# A nanobody against dTDP-4-dehydrorhamnose 3,5-epimerase

The surface this nanobody covers is a patch of β-strands and neighboring loops, where hydrophobic side chains lie among charged ones. It belongs to dTDP-4-dehydrorhamnose 3,5-epimerase from an Acidimicrobiaceae bacterium.

Target sequence: MKLLREPLPGLLEFEFAIHGDDRGSFRETFNRATLAGFGVGLDIMQDNESWSASRGTIRGLHLQTGEAAQGKLIRVTRGRVLDVALDLRPDSPTHLQHVAIELSDETPGLFWIPAGFAHGFCTLEDDTVMTYKVDAPYDPAAERTIRFDDPELGIDWPIDRADAILSDKDAVAPPLSAYLAEVTA

Starting nanobody: EVQLQASGGGFVQPGGSLRLSCAASGYTSRIFTMGWFRQAPGKEREFVSAISDLKGDTTYYADSVKGRFTISRDNSKNTVYLQMNSLRAEDTATYYCAPSRLVNKVNNAGFYAYWGQGTQVTVSS

Backbone model:
Amino acid sequence: MKLLREPLPGLLEFEFAIHGDDRGSFRETFNRATLAGFGVGLDIMQDNESWSASRGTIRGLHLQTGEAAQGKLIRVTRGRVLDVALDLRPDSPTHLQHVAIELSDETPGLFWIPAGFAHGFCTLEDDTVMTYKVDAPYDPAAERTIRFDDPELGIDWPIDRADAILSDKDAVAPPLSAYLAEVTA
Amino acid sequence: EVQLQASGGGFVQPGGSLRLSCAASGYTSRIFTMGWFRQAPGKEREFVSAISDLKGDTTYYADSVKGRFTISRDNSKNTVYLQMNSLRAEDTATYYCAPSRLVNKVNNAGFYAYWGQGTQVTVSS
Repeated sequence: MKLLREPLPGLLEFEFAIHGDDRGSFRETFNRATLAGFGVGLDIMQDNESWSASRGTIRGLHLQTGEAAQGKLIRVTRGRVLDVALDLRPDSPTHLQHVAIELSDETPGLFWIPAGFAHGFCTLEDDTVMTYKVDAPYDPAAERTIRFDDPELGIDWPIDRADAILSDKDAVAPPLSAYLAEVTA
Repeated sequence: EVQLQASGGGFVQPGGSLRLSCAASGYTSRIFTMGWFRQAPGKEREFVSAISDLKGDTTYYADSVKGRFTISRDNSKNTVYLQMNSLRAEDTATYYCAPSRLVNKVNNAGFYAYWGQGTQVTVSS
């Protein structure tokens, strides 16, 4: 496993070592000691999987606040997404900046999103599967949603809102300004 | 492993044109973003142009080349071209291409992990 880049402070992109032969391939997708060597101190509490039937499915933007804040170790095991991380850490030099990155099953990528970021993605292929490990369990009281297409974010999504497949919760998510008003009060 | 190799450099007079190409070697999946950068002796590597596979092809240009350079991609999307017109002495540099999976921050060389050998462009009378 190799660190490729750090697009925002603490936001890390890794590459797998893939060992192939005529039968297929092998890769190590998680190693606690290796990740700790890059400053990713994971105490993995939960491992999640999403399957999205249709291209153009958007999930997010989501985070958990306070003591329930989550770091997320993300990969795509089938298909392709545009993955988005938004820095919401109040003391960050990159507060309110985002990164949008392509993740797919064809490229050996693993994406670390530290606590204090909001996360979302748009599927670029049908039957897309994303898995991610988190270092804090789900806490519905701490969960926050932010409107994925808020103009103040400046995120270039691959589809327009009218074409996006959204959950009811994501479809009515509050704007960024509502989140900022809540956490600064 | 996948590498992008720049080619098509050479000597040209001011006002002339060159076409650079950037091709992947080996087998690879689709490359989402390809960036062009250049470096003159004693200077830092600077952004020239990029193309991303977002809403079709999305193109980006440094202000210093906008209107003179055109980036394009062939149907395979693993070969990228930089058409350089109206060349000036200050365009003299080694030109590099590199892949990325980012669709924003494409103008920052620090966000490109893999670099091939460059191709020299010399603009002189």

Every structure and every verdict on binding here comes from a computed prediction, and none from measurement. Residues are numbered sequentially along each chain, without an antibody numbering scheme. Each design adds one mutation to the baseline, the best design up to that point.

## The rim of the interface

What does F111T do in the binder's CDR3, where the phenylalanine rests on target P7 and its backbone hydrogen-bonds to target R5?

The mutation is predicted to be neutral, and the baseline is unchanged. Threonine keeps the backbone bond but loses P7, while binder L102 picks up a contact with target V99. The ring seems dispensable, or the new packing may make up for it.

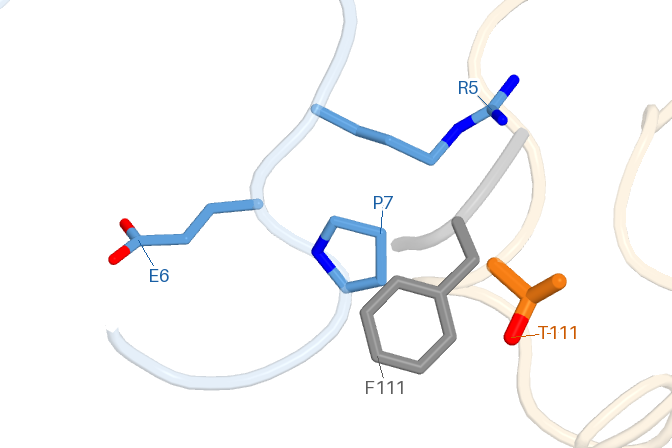
Binder mutation F111T near target R5, E6 and P7, with the old side chain in gray, the new one in orange and target residues in blue. Only one of the repeated predictions is pictured each time, with dashes for its possible hydrogen bonds; the text goes by what most predictions agree on, which may be fewer bonds.

In CDR2, binder L54 lies against target D156 and P158. How does L54R fare?

Predicted binding is much weaker, and the nanobody has no reliable placement on the target. A nearby aspartate might seem to invite arginine, but leucine's compact, nonpolar shape probably suits the proline surface better than a long, charged chain.

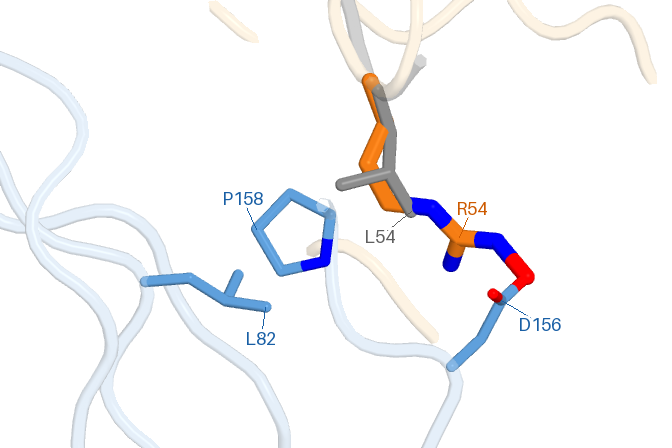
L54R shown with target L82, D156 and P158.

Binder Y114, at the end of CDR3, touches target L4 and hydrogen-bonds to target E15. What follows from Y114N?

This is predicted to be strongly deleterious, and the modelled complex becomes uncertain. Asparagine can form hydrogen bonds too, but it is probably too short to reach E15 and lacks a ring to cover L4.

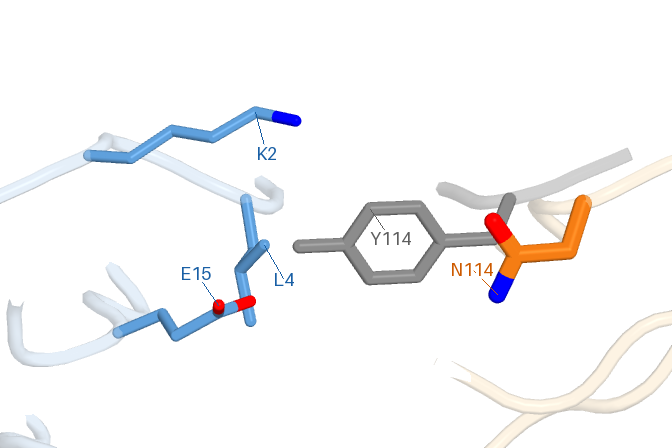
Y114N shown with target K2, L4 and E15.

## CDR3 along the target strand

Binder N104 hydrogen-bonds to the backbone of target H98 and A100 and sits against target V99. What is the effect of N104Y?

Predicted binding falls sharply, with no dependable pose to inspect. Asparagine's short amide can both donate and accept hydrogen bonds at an exposed strand edge, an arrangement that a bulky tyrosine is unlikely to reproduce.

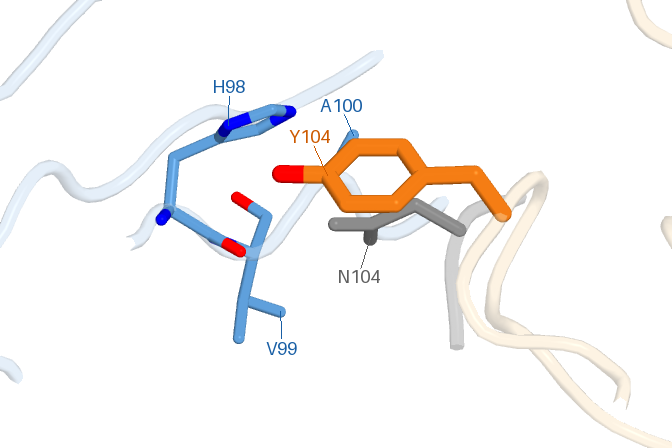
N104Y overlaid on the baseline's pose, with target H98, V99 and A100.

Binder R101 forms a salt bridge with target E13, lies near the like charge of target R5, and contacts target I101, E102 and T107. Its backbone also pairs with that of E102. How does R101Y compare?

The design has far weaker predicted binding and no trustworthy binding geometry. Tyrosine removes any repulsion from R5, but it cannot form the salt bridge, and its rigid ring may fit poorly where a flexible chain lay.

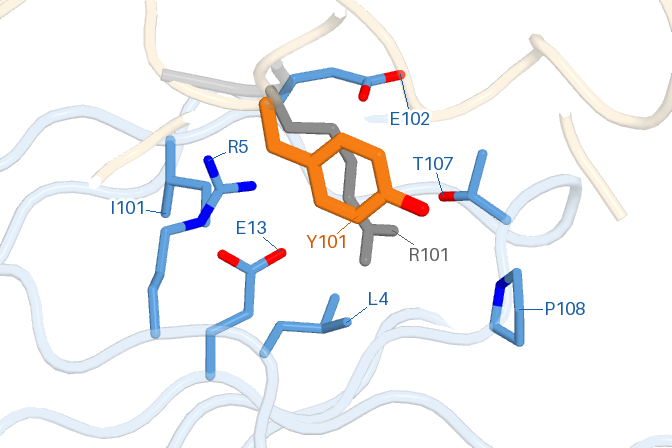
R101Y placed on the baseline's pose, with target R5, E13, I101, E102 and T107.

What happens with L102E, at a binder leucine that nestles against target R5 and I101?

The mutation is predicted to be highly deleterious, leaving the docking unresolved. Glutamate could in principle pair with R5, but it would also bring a charge against hydrophobic I101 and near acidic target E13. The site appears to need nonpolar surface.

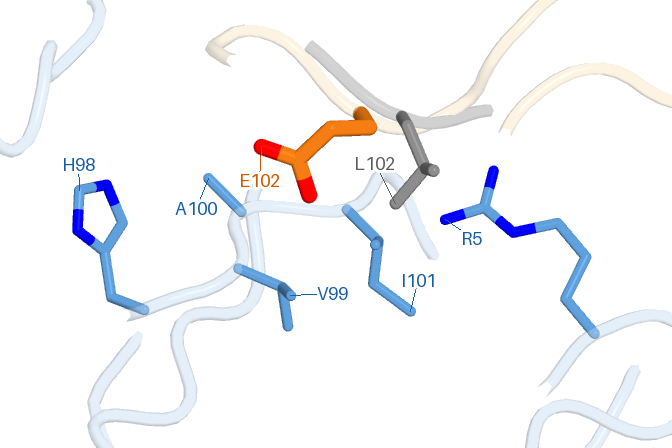
L102E shown with target R5, V99, A100 and I101.

Binder R101, with its bridge to target E13 and its contacts around target I101, can also be exchanged for an aliphatic residue. What does R101I do?

Predicted binding is again much weaker, and no convincing complex emerges. With both an aromatic and a branched replacement faring badly, hydrophobic contact alone seems insufficient. Arginine's reach, flexibility or charge may matter, though these designs do not separate them.

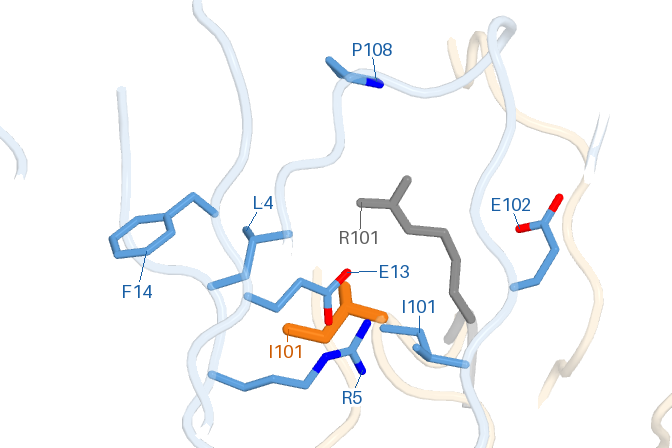
R101I superimposed on the baseline's pose, with target R5, E13, I101 and E102.

N104Q lengthens by one methylene the binder side chain that bonds to the backbone of target H98 and A100. What is the result?

A large loss of binding is predicted, and the nanobody's position is uncertain. Glutamine offers the same amide as asparagine, so geometry is the likely problem. Together with the tyrosine result, this suggests that the amide must sit at just the right distance from the strand.

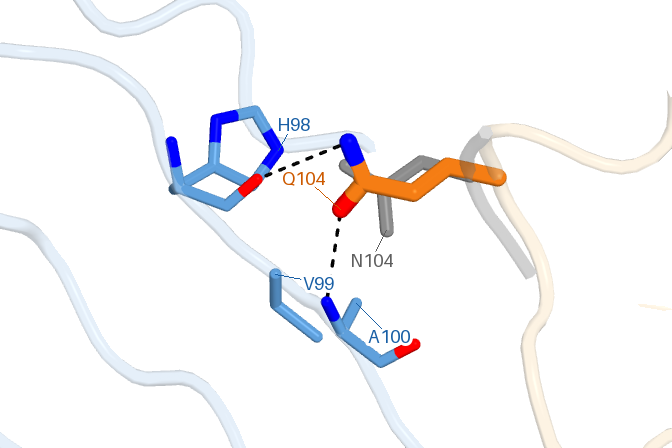
N104Q shown with target H98, V99 and A100.

## CDR1 and the middle of CDR3

In CDR1, binder S29 touches target E106. How does S29I turn out?

It is predicted to be severely deleterious, with no credible pose. That single contact does little to explain so large an effect. One possibility is that a branched, nonpolar side chain crowds this acidic spot or distorts CDR1.

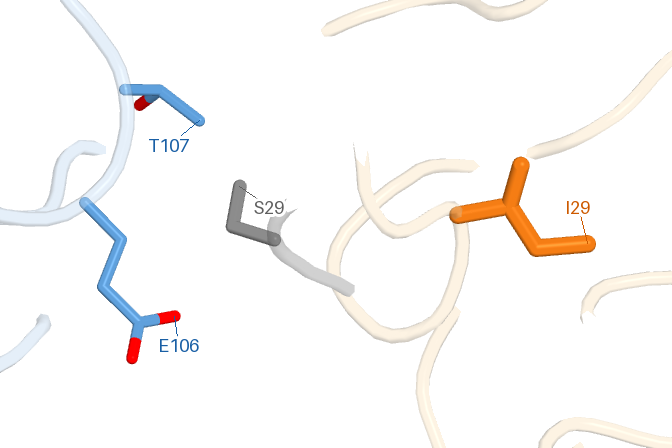
S29I laid onto the baseline's pose, with target E106 and T107.

Binder V103 sits on target L82 and A100 and shares a backbone hydrogen bond with A100. What comes of V103L?

Predicted binding is weaker. Leucine keeps L82 and the backbone bond but no longer packs against A100. Binder K55 gains a bond to the backbone of target W157, while binder S29 and R101 lose their contacts with target E106 and I101, respectively. The longer side chain probably shifts the nanobody, and valine's β-branching may also favor strand pairing.

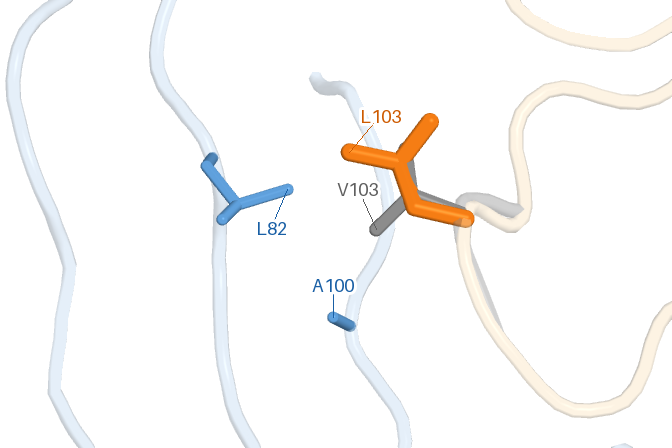
V103L shown with target L82 and A100.

The ring of binder F32 leans on target E102. What does F32G, which removes the side chain, do to the design?

The mutation is predicted to be beneficial, and this design becomes the baseline. The G32 backbone now hydrogen-bonds to E102, and binder S29 leaves target E106 to bond with E102 as well. Binder R30 packs against target R80, though it also nears the like charge of target R55. Removing the ring seems to let CDR1 offer the glutamate polar partners.

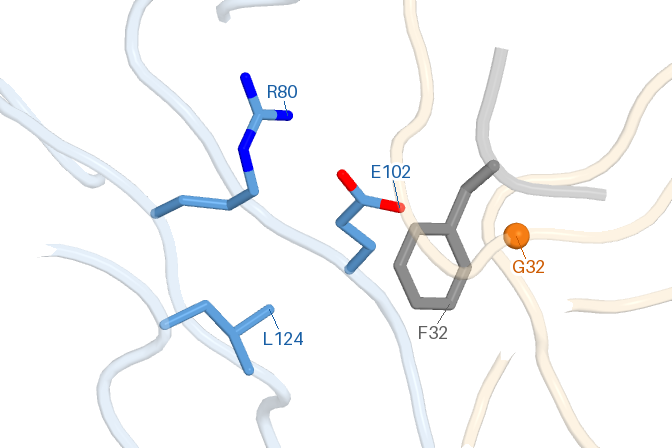
F32G shown with target R80, E102 and L124.

In this baseline, binder L102 contacts target P7, V99 and I101. How does L102V compare?

The design is predicted to bind more weakly. Valine holds on to V99 and I101 but falls short of P7, and binder K105 loses its contact with V99. As glutamate suggested, this position seems to reward nonpolar coverage, and valine supplies less of it.

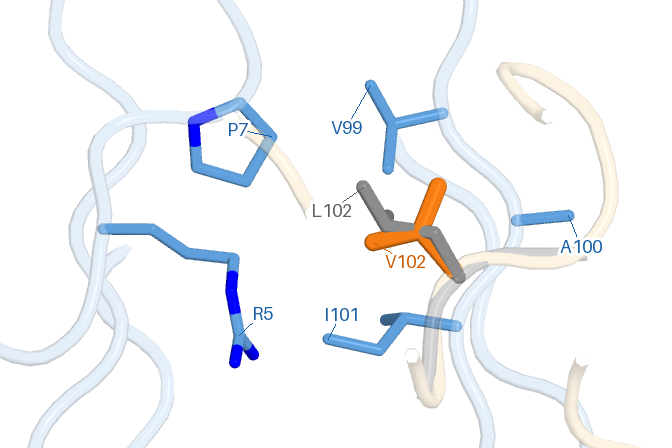
L102V shown with target R5, P7, V99 and I101.

What about V103P, at the binder valine that covers target L82 and pairs with the backbone of target A100?

Predicted binding drops steeply, and no pose can be trusted. Proline has no backbone NH to donate and restricts the chain's shape, so it probably disrupts the strand pairing. That would explain why leucine, which keeps the bond, costs less.

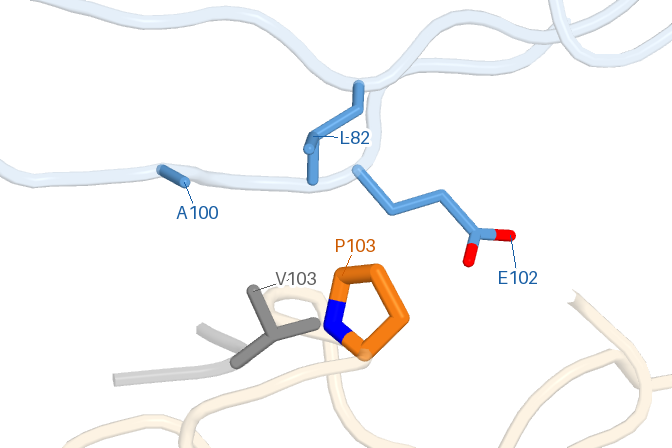
V103P shown with target L82, A100 and E102.

Binder T28 hydrogen-bonds to target E106 in the current baseline. What is the effect of T28A?

The prediction is neutral, so threonine stays. Alanine loses that bond but still touches E106, and its backbone bonds to target R80. Binder R30 also moves away from target R55. These changes may offset one another, and the threonine hydroxyl does not appear essential.

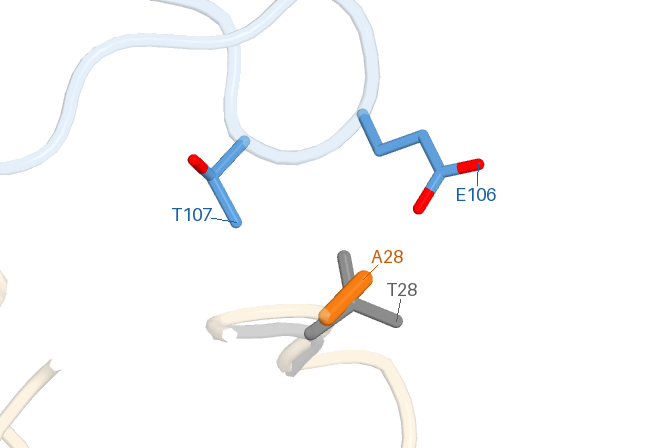
T28A shown with target E106 and T107.

## The acidic loop and the V99 patch

In CDR2, binder K55 lies along target P158 and I159 and forms a salt bridge with target D160. What does K55R change?

Predicted binding is stronger, and the mutation joins F32G in the baseline. Arginine keeps those contacts, adds a salt bridge to target D156, and hydrogen-bonds to the backbone of target W157 and I159. Elsewhere, binder R101 packs against target E13, and binder R30 parts from target R55. The likely advantage is arginine's broad guanidinium group, which can serve several oxygen atoms on this loop at once.

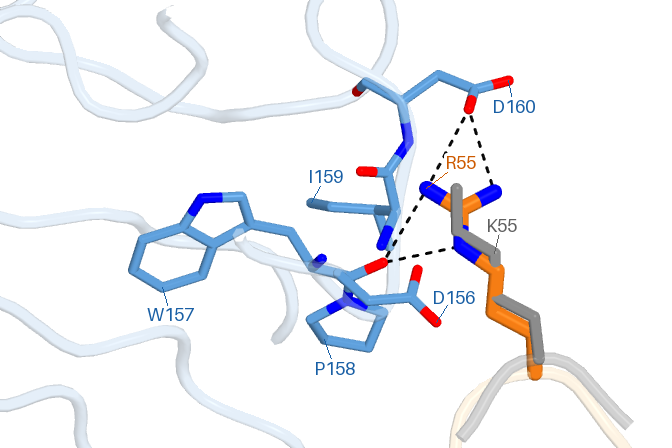
K55R shown with the target loop from D156 to D160.

Binder L102 now touches target P7 and I101. How does the design respond to L102Y?

This mutation is predicted to be beneficial and is carried forward. Tyrosine spans target R5, P7, E13, V99 and I101 and hydrogen-bonds to E13. The backbone of binder G110 gains a bond to R5, and binder F111 reaches V99. Binder T28, L54 and R101 give up contacts with target E106, L82 and E13, respectively. The ring plausibly provides the coverage that valine lacks, with a polar tip that avoids glutamate's charge.

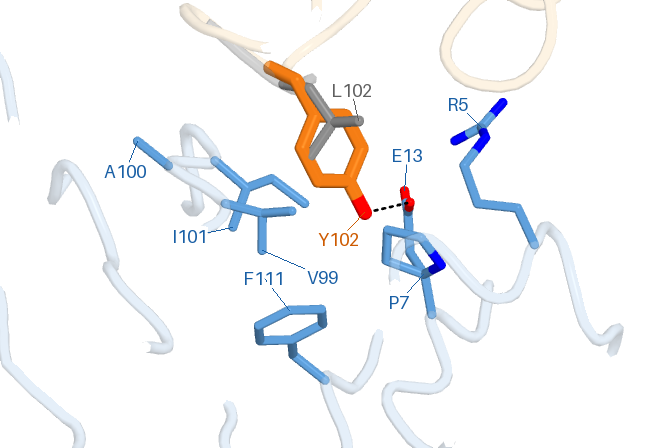
L102Y shown with target R5, P7, E13, V99 and I101.

Binder K105 hydrogen-bonds to target Q97 and rests on target V99. Where does K105F leave the design?

Predicted binding is about the same, and the baseline keeps lysine. Phenylalanine trades the Q97 bond for packing on target L8 while retaining V99. Binder L54 gains a contact with target W157, and binder F111 loses V99. Polar and nonpolar contacts seem roughly interchangeable here.

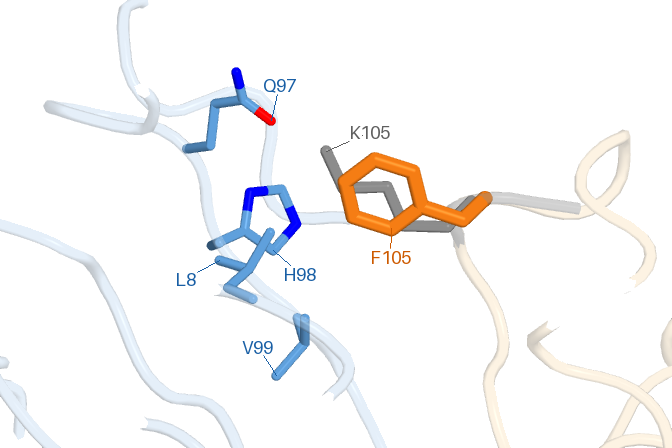
K105F shown with target L8, Q97, H98 and V99.

## The whole interface

The best design carries F32G, K55R and L102Y. Its predicted binding is much stronger than that of the starting nanobody, and its interface is modelled with confidence.

Final nanobody: EVQLQASGGGFVQPGGSLRLSCAASGYTSRIGTMGWFRQAPGKEREFVSAISDLRGDTTYYADSVKGRFTISRDNSKNTVYLQMNSLRAEDTATYYCAPSRYVNKVNNAGFYAYWGQGTQVTVSS

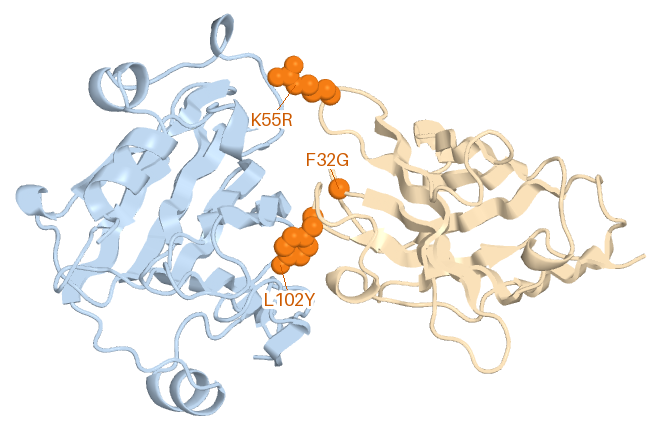
The final complex, with the target in pale blue, the binder in pale orange and the side chains that differ from the start as orange spheres.

The predictions favor a CDR3 that runs along the target strand from H98 to E102, anchored by binder residues 101 to 104. They favor arginine at 101, although its initial salt bridge is absent from the final model. Position 102 does best with tyrosine, which covers the nonpolar patch and bonds to target E13. Position 103 suits a compact valine with its backbone free to pair, and 104 suits asparagine's short amide.

On the flanks, the predictions favor a small, polar serine at binder position 29 and glycine at 32, allowing CDR1 to surround target E102 with hydrogen bonds. Against the target loop from D156 to D160, they favor leucine at binder position 54 and arginine at 55. Binder Y114 is best retained, though it has no contact noted in the final model, while positions 28, 105 and 111 each tolerate the one replacement tried.

The changes to avoid in the binder, by these predictions, are aromatic or branched residues at 101, an acidic or smaller side chain at 102, extra length or proline at 103, and a larger residue at 104. Isoleucine at 29, arginine at 54 and asparagine at 114 are also strongly disfavored.